Side-chain replacements in a minibinder designed against a DUF4489 protein

The starting design was a helical minibinder of 84 residues, modelled with its third and fourth helices lying against strands and loops of a DUF4489 domain-containing protein from Bacillota. All structures and outcomes described here were computed, by predicting each complex and assessing its interface, and none was measured.

Target sequence: MPCNRIVDAGNGWQIALISPAINVPSTTFQYELTRIVGEDSEEISNVRICLCPGILDEERTGLLENCSYTVFYEQGTASCEGPNQMCCSIDNSIPDPDENPAACEGLKFDNIPSGIGDNEQTRILSNFTLTRPLPIGQVSMGLKAGNTSAVATGVCGPVCDNIIPPTRSIIL

Starting binder sequence: VSLLKGLTFEEVEEFSFEEMEKMVDRLMEVADSYNIFDNEDNEEFAEMYLENIEELLKDEKKLEEAKLALKAFMGFTKNNDIPF

Folding the sequences together gives this model.
Amino acid sequence: MPCNRIVDAGNGWQIALISPAINVPSTTFQYELTRIVGEDSEEISNVRICLCPGILDEERTGLLENCSYTVFYEQGTASCEGPNQMCCSIDNSIPDPDENPAACEGLKFDNIPSGIGDNEQTRILSNFTLTRPLPIGQVSMGLKAGNTSAVATGVCGPVCDNIIPPTRSIIL
Amino acid sequence: VSLLKGLTFEEVEEFSFEEMEKMVDRLMEVADSYNIFDNEDNEEFAEMYLENIEELLKDEKKLEEAKLALKAFMGFTKNNDIPF
């Protein structure tokens, strides 16, 4: 089943996979989240991207090499570099204690700052690099946006589907 | 053409450097045909995978990394129903 490179999350935000890049052994993914002009939306506080829910937690955690996000406001930006729990990391806590609607373990971009007054978020760039190449397939993303949180399904992203390791995690 | 039909990860693990070079060359030829892609995103993704594998194969010491990248490419083609 083909994935969708651009998805309307249904809460006034659009998700786009901008630039997958393989630089072996690493794979980098950049997503752009954009408030859709003319639609009601609330600001995002965290984003989850489901990552290989069927593997061991320690294997999933070991996939993340680095991550970051940049939030754009009407005026100015804010950014954060991970991996760390204050910015972005692999988060295996399901259900999410911050009530992010994604139902699977994966990448969490956390503590995304809201704007001040009328200077609201306009878009978010979320980046992450995995330690090995994975096939592109369908992922789910959860956007925690006040009372209008949403899950987007079928988004293009890295999956463990149709990749079979030669043995059970003997080499870590 | 169905170059990947029936190819297993186990068979890929046993490829020599020369067999990897030949497989990638053949896959690149199929990708250039335009007839197997039904959308431009999958064509772009496929080019990304194949160019990366080709770059790895410039160094014989990176054969095992190239095999990992080929297996990821194989998974990508199955996930998106691309008939390499």
């Amino acid at each position: 089943m083909p994935c969708n490179r651009i998805v309307d999350a249904g809460n006034g935000w659009q998700i786009a996979l901008i630039s997958p890049a393989i630089n072996v052994p690493s794979t980098t993914f950049q997503y752009e989240l954009t408030r859709i002009v003319g639609e009601d939306s609330e600001e995002i506080s965290n984003v989850r991207i489901c990552l290989c829910p069927g593997i061991l937690d320690e294997e999933r955690t070991g996939l993340l090499e680095n991550c970051s996000y940049t939030v754009f406001y009407e005026q100015g930006t804010a950014s954060c570099e991970g991996p760390n729990q204050m910015c972005c990391s692999i988060d295996n806590s399901i259900p999410d204690p911050d009530e992010n609607p994604a139902a699977c373990e994966g990448l969490k971009f956390d503590n995304i700052p809201s704007g001040i007054g009328d200077n609201e978020q306009t878009r978010i760039l979320s980046n992450f690099t995995l330690t090995r190449p994975l096939p592109i397939g369908q992922v789910s993303m959860g956007l925690k946006a006040g009372n209008t949180s949403a899950v987007a399904t079928g988004v293009c992203g890295p999956v463990c589907d149709n990749i079979i390791p030669p043995t059970r995690s003997i080499i870590l | 053409v169905s170059l990947l039909k029936g190819l297993t990860f186990e068979e890929v693990e046993e490829f020599s450097f020369e067999e990897m070079e030949k497989m990638v060359d053949r896959l690149m030829e199929v990708a250039d045909s335009y007839n197997i892609f039904d959308n431009e995103d999958n064509e772009e993704f496929a080019e990304m995978y194949l160019e990366n594998i080709e770059e790895l194969l410039k160094d014989e010491k990176k054969l095992e990394e190239a095999k990992l990248a080929l297996k990821a490419f194989m998974g990508f083609t199955k996930n998106n129903d691309i008939p390499f």

On binder helix 3, F45 rested on target R5, L17, P20, I136 and C156, and M48 covered target P20, A21 and I22. Binder Y49 lay against target I22 and I136 and hydrogen-bonded to the backbone of L134 and I136, while binder D41 and E44 formed salt bridges with target R5. On helix 4, A72 and F76 lay along target P133 to P135, and K78 met target N162. Binder N79, N80 and D81 made hydrogen bonds around the target's N terminus and I136. Each new design was built on, and compared with, the best one so far, called the current lead.

Per the model, F76M probably lowered affinity for the target by a wide margin. In helix 4, F76 had rested on target P135. Methionine reached both P135 and I136, but the binder shifted, gaining contacts with target P2 and C3 while losing the salt bridge from its E44 to target R5. A flexible chain may have seated the helix less well than the rigid ring. The starting design remained the current lead.

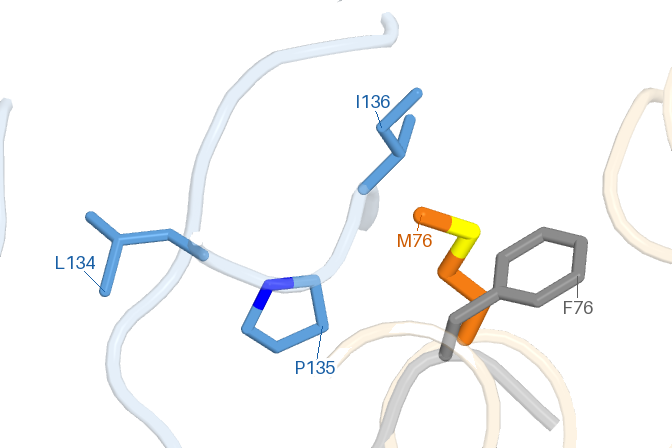
Binder replacement F76M beside target L134, P135 and I136, with the old side chain in gray, the new one in orange and target residues in blue. The close-ups each come from a single predicted structure, whose polar contacts are dashed; the text counts only contacts that most of the models share.

The computed binding call for A69V was a gain. In helix 4, A69 had only grazed target V24 and P133, and valine added a similarly light contact with I22. Its extra methyl groups plausibly filled spare room among these nonpolar side chains. This design became the current lead.

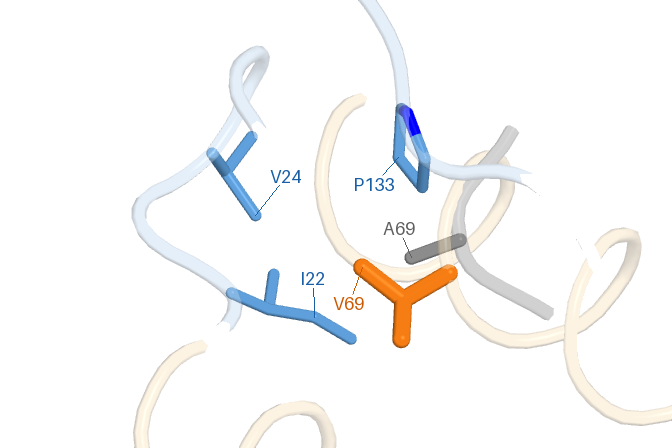
Binder replacement A69V with target I22, V24 and P133.

Following D32K, the complex showed essentially unchanged predicted binding. Neither aspartate nor lysine made a lasting contact with the target from this helix 2 position, which probably explains why reversing the charge mattered so little. The replacement was not kept.

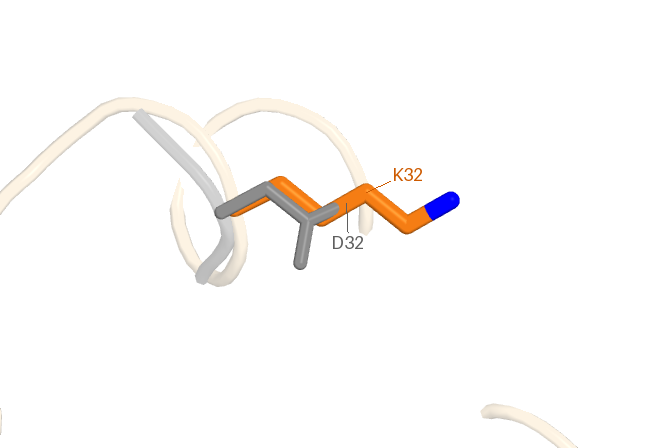
Binder replacement D32K, with no target residue near enough to be drawn.

For the design combining F9Y and M48F, the predicted verdict was an impaired binder. Tyrosine in helix 1 touched target I163 as phenylalanine had, and the new ring at binder position 48 covered the same target P20, A21 and I22 as methionine. Nearby, however, binder Y49 lost its contact with target I22, and binder N52 lost its hydrogen bond to that residue's backbone. Binder K78 also left target N162, while binder L68 gained contact with target P133. Crowding around I22 was a possible cause, although this design alone could not separate the two replacements. Neither was carried forward.

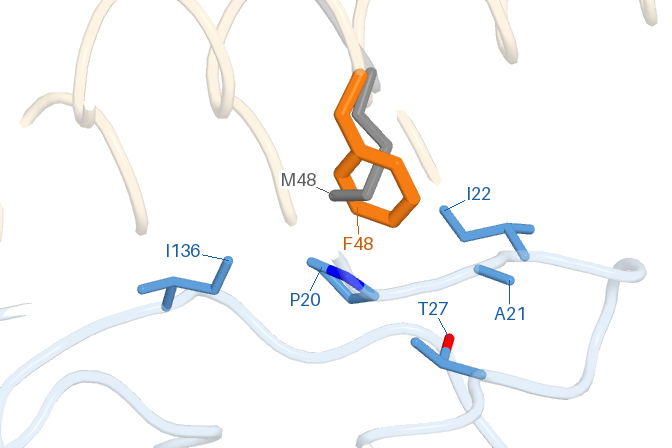
Binder replacement M48F with target P20, A21, I22, T27 and I136.

Variant E65Q behaved in the model about as well as the current lead. Glutamate and glutamine at this helix 4 position both leaned on target V24, suggesting that the contact relied on their shared carbon chain and had no need of a charge. E65 was retained.

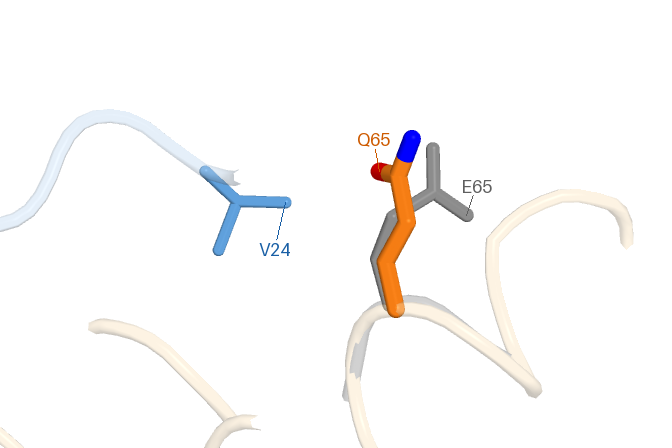
Binder replacement E65Q next to target V24.

The predicted consequence of Y49L together with F76T was greatly weakened binding. In the current lead, Y49 had combined nonpolar contact with hydrogen bonds to the target backbone at L134 and I136, and F76 had covered target P135 and I136. The variant could not be placed reliably on the target, so its contacts were unknown. Leucine lacks the tyrosine hydroxyl and threonine offers far less nonpolar surface than phenylalanine, so either replacement or both could have been responsible. Both were discarded.

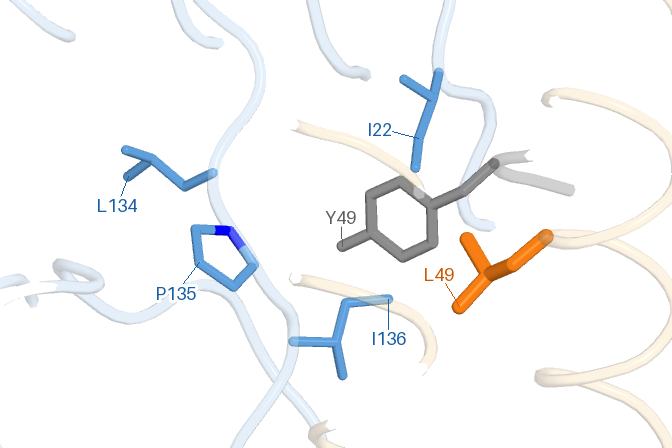
Binder replacement Y49L with target I22, L134, P135 and I136.

According to the model, K78G probably reduced affinity sharply. The lysine had lain against target N162 from near the end of helix 4, and with glycine no dependable binding arrangement emerged. Besides removing the side chain, glycine favors helices poorly, and it may have loosened the segment that presented binder N79 and N80 to the target. K78 was kept.

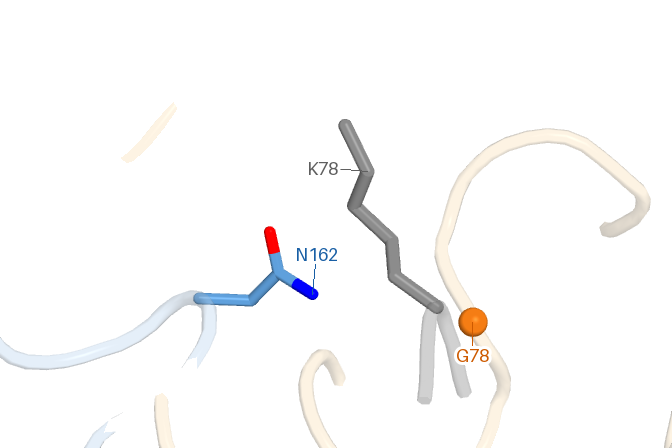
Binder replacement K78G near target N162, with the variant laid onto the earlier design's pose.

For A72D, the computed binding call was a large loss. The small helix 4 alanine had sat against target P133 and L134. Aspartate kept those contacts and added one with P135, a salt bridge to target R132 and a hydrogen bond to the L134 backbone. Elsewhere, binder E44 lost its salt bridge to target R5, and binder N52 its bond to target I22. The cost of stripping water from a carboxylate in this close, largely nonpolar site may have outweighed the new interactions. The current lead was unchanged.

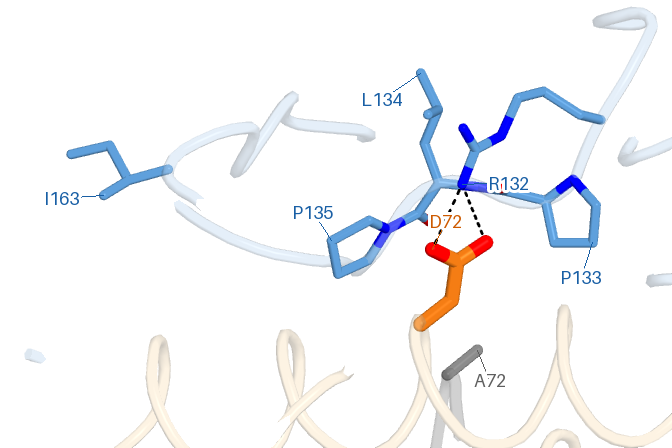
Binder replacement A72D among target R132, P133, L134, P135 and I163.

After Y49I and N79Q were introduced together, the complex showed severely impaired predicted binding. Binder N79 had hydrogen-bonded to target M1, D161 and N162, and binder Y49 to target L134 and I136, but the variant's placement was too uncertain to assign contacts. Isoleucine cannot make the tyrosine's side-chain hydrogen bonds, and glutamine carries its amide one carbon farther out than asparagine. Either might have spoiled the fit, and neither was kept.

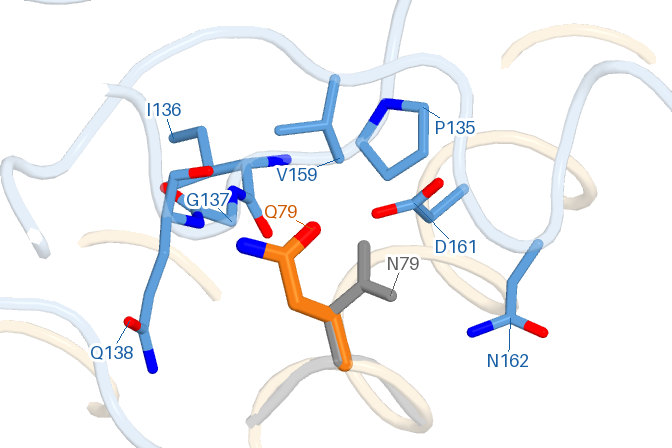
Binder replacement N79Q, laid onto the earlier design's pose, with target residues including I136, G137, D161 and N162.

The modelled verdict on F9Y with L68I was a roughly equivalent binder. Binder position 9 again stayed on target I163, and isoleucine in helix 4 settled against target P133, which leucine had only brushed. Meanwhile, binder N52 and N79 lost hydrogen bonds to the target backbone at I22 and D161, respectively, and binder K78 left target N162. These changes may have been minor or may have offset one another. The pair was not adopted.

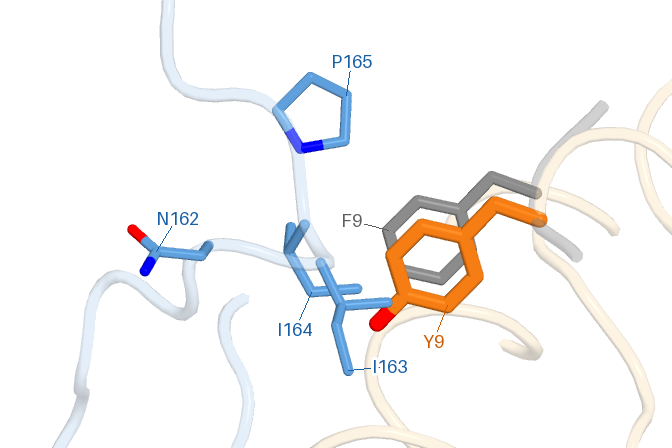
Binder replacement F9Y with target N162, I163, I164 and P165.

Variant M48F, now on its own, behaved as a compromised binder in the prediction. Phenylalanine again occupied the methionine's patch on target P20, A21 and I22. Binder N52 again lost its bond to the I22 backbone, and binder N80 came away from target P2. The N52 bond had also vanished in the preceding design without a net penalty, so its loss seemed an incomplete explanation, and the rigid ring may simply have fitted less well than pliable methionine. The result suggested that M48F could account for the earlier setback alongside F9Y. M48 was retained.

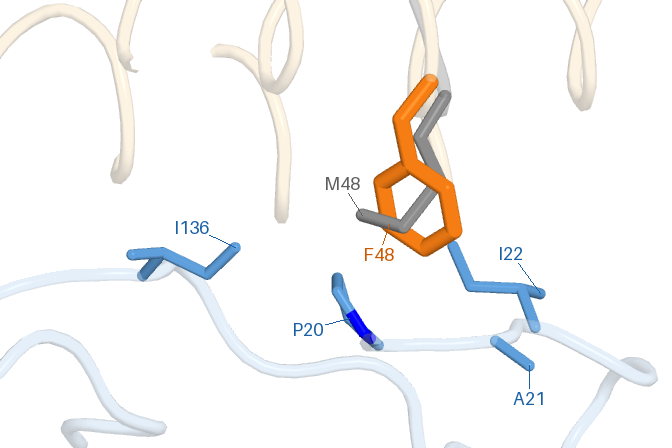
Binder replacement M48F with target P20, A21, I22 and I136.

The computed consequence of N79F was much weaker binding. Whereas asparagine had bonded to target M1, D161 and N162, phenylalanine made no lasting contact. The binder moved, bringing its N42 onto target P2 and breaking the hydrogen bonds from its Y49 and N52 to target I136 and I22. A bulky ring with no polar group appeared ill suited to this site, and the design was set aside.

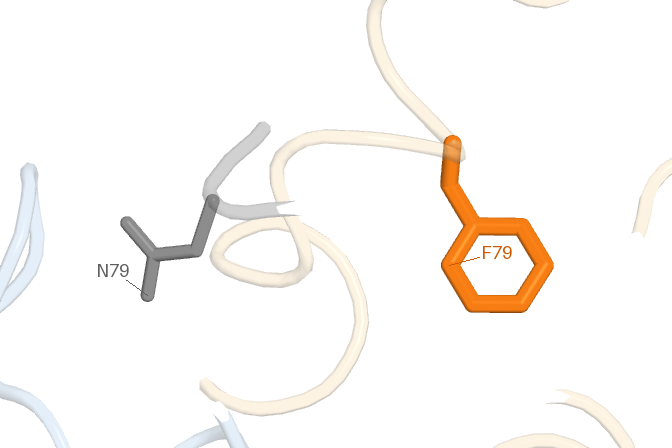
Binder replacement N79F, with the old binder laid onto the new pose and no target residue near enough to be drawn.

Per the model, F76W probably lowered affinity. Tryptophan lay on target P135 and I136 just as phenylalanine had, so the contacts did not explain the decline. Taken with F76M, the result suggested a site matched to the size and shape of a phenyl ring. F76 stayed.

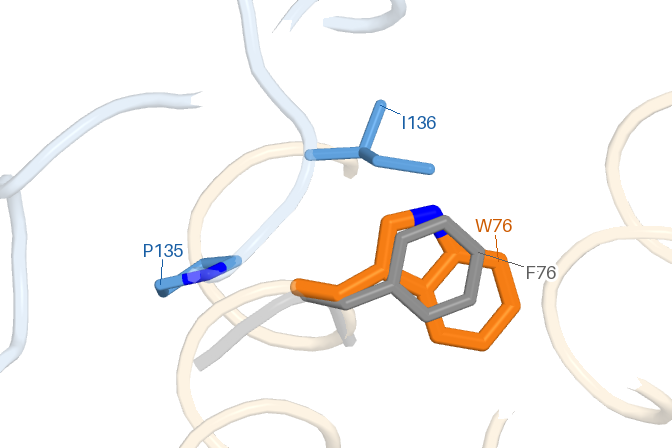
Binder replacement F76W against target P135 and I136.

The predicted binding call for F15Y with E44Q was a gain. Binder position 15, in a loop, had no lasting target contact before or after, and glutamine in helix 3 gave up the salt bridge to target R5. Binder L68 gained contact with target P133, whereas binder K78 left target N162 and binder N79 lost hydrogen bonds to N162 and the target's D161 backbone. These contacts did not readily explain the improvement, and neither replacement could be credited alone. Both were carried into the new current lead.

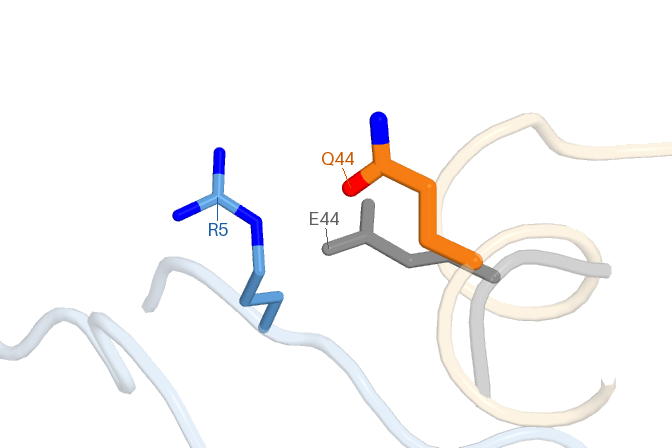
Binder replacement E44Q near target R5.

Following D81P, the modelled complex showed impaired binding. In the loop after helix 4, aspartate had hydrogen-bonded to the backbone of target M1, which proline scarcely reached. Binder N80 also lost contact with target P2, and binder A72 with target P135. Proline removed the bond and may have constrained the loop unfavorably, and it was not kept.

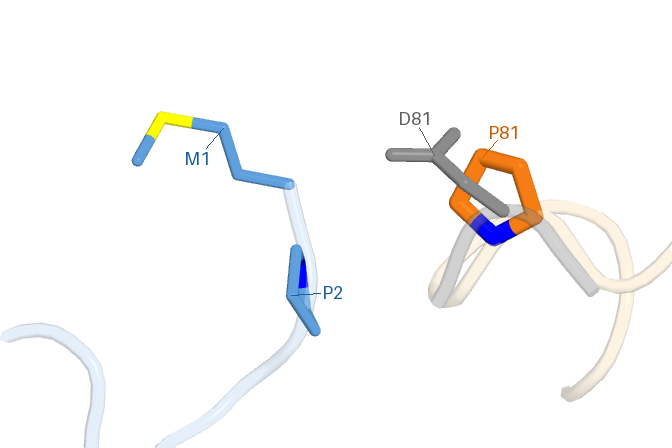
Binder replacement D81P beside target M1 and P2.

The best design overall carried A69V, F15Y and E44Q. It was predicted to bind far better than the starting design, with a confidently modelled interface.

Final binder sequence: VSLLKGLTFEEVEEYSFEEMEKMVDRLMEVADSYNIFDNEDNEQFAEMYLENIEELLKDEKKLEEAKLVLKAFMGFTKNNDIPF

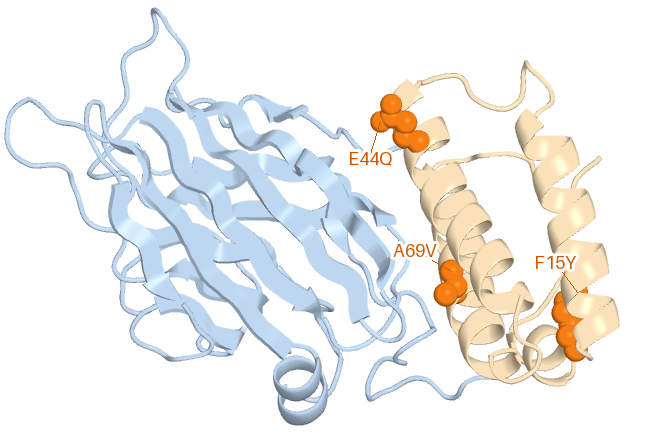
The whole final complex, with the target in pale blue, the binder in pale orange and side chains that differ from the start as orange spheres.

Overall, the predictions favored a binder that covered the target's nonpolar P20 to V24 and P133 to I136 stretches with closely fitted side chains. On the binder, that meant flexible methionine at 48, valine at 69, small uncharged alanine at 72 and phenylalanine at 76. Binder F45 and Y49 supplied further aromatic contact, with Y49 also bonding to the target backbone, although F45 was never varied and Y49 was replaced only in pairs. Near the target's N terminus, the predictions favored keeping the binder's short polar N79 and D81, on either side of the untested N80, and lysine over glycine at 78. A negative charge appeared unnecessary at binder positions 32 and 65, and also at 44 when F15Y accompanied the change. The predictions argued against phenylalanine at 48 or 79, methionine or tryptophan at 76, aspartate at 72 and proline at 81, even where such a replacement added contacts.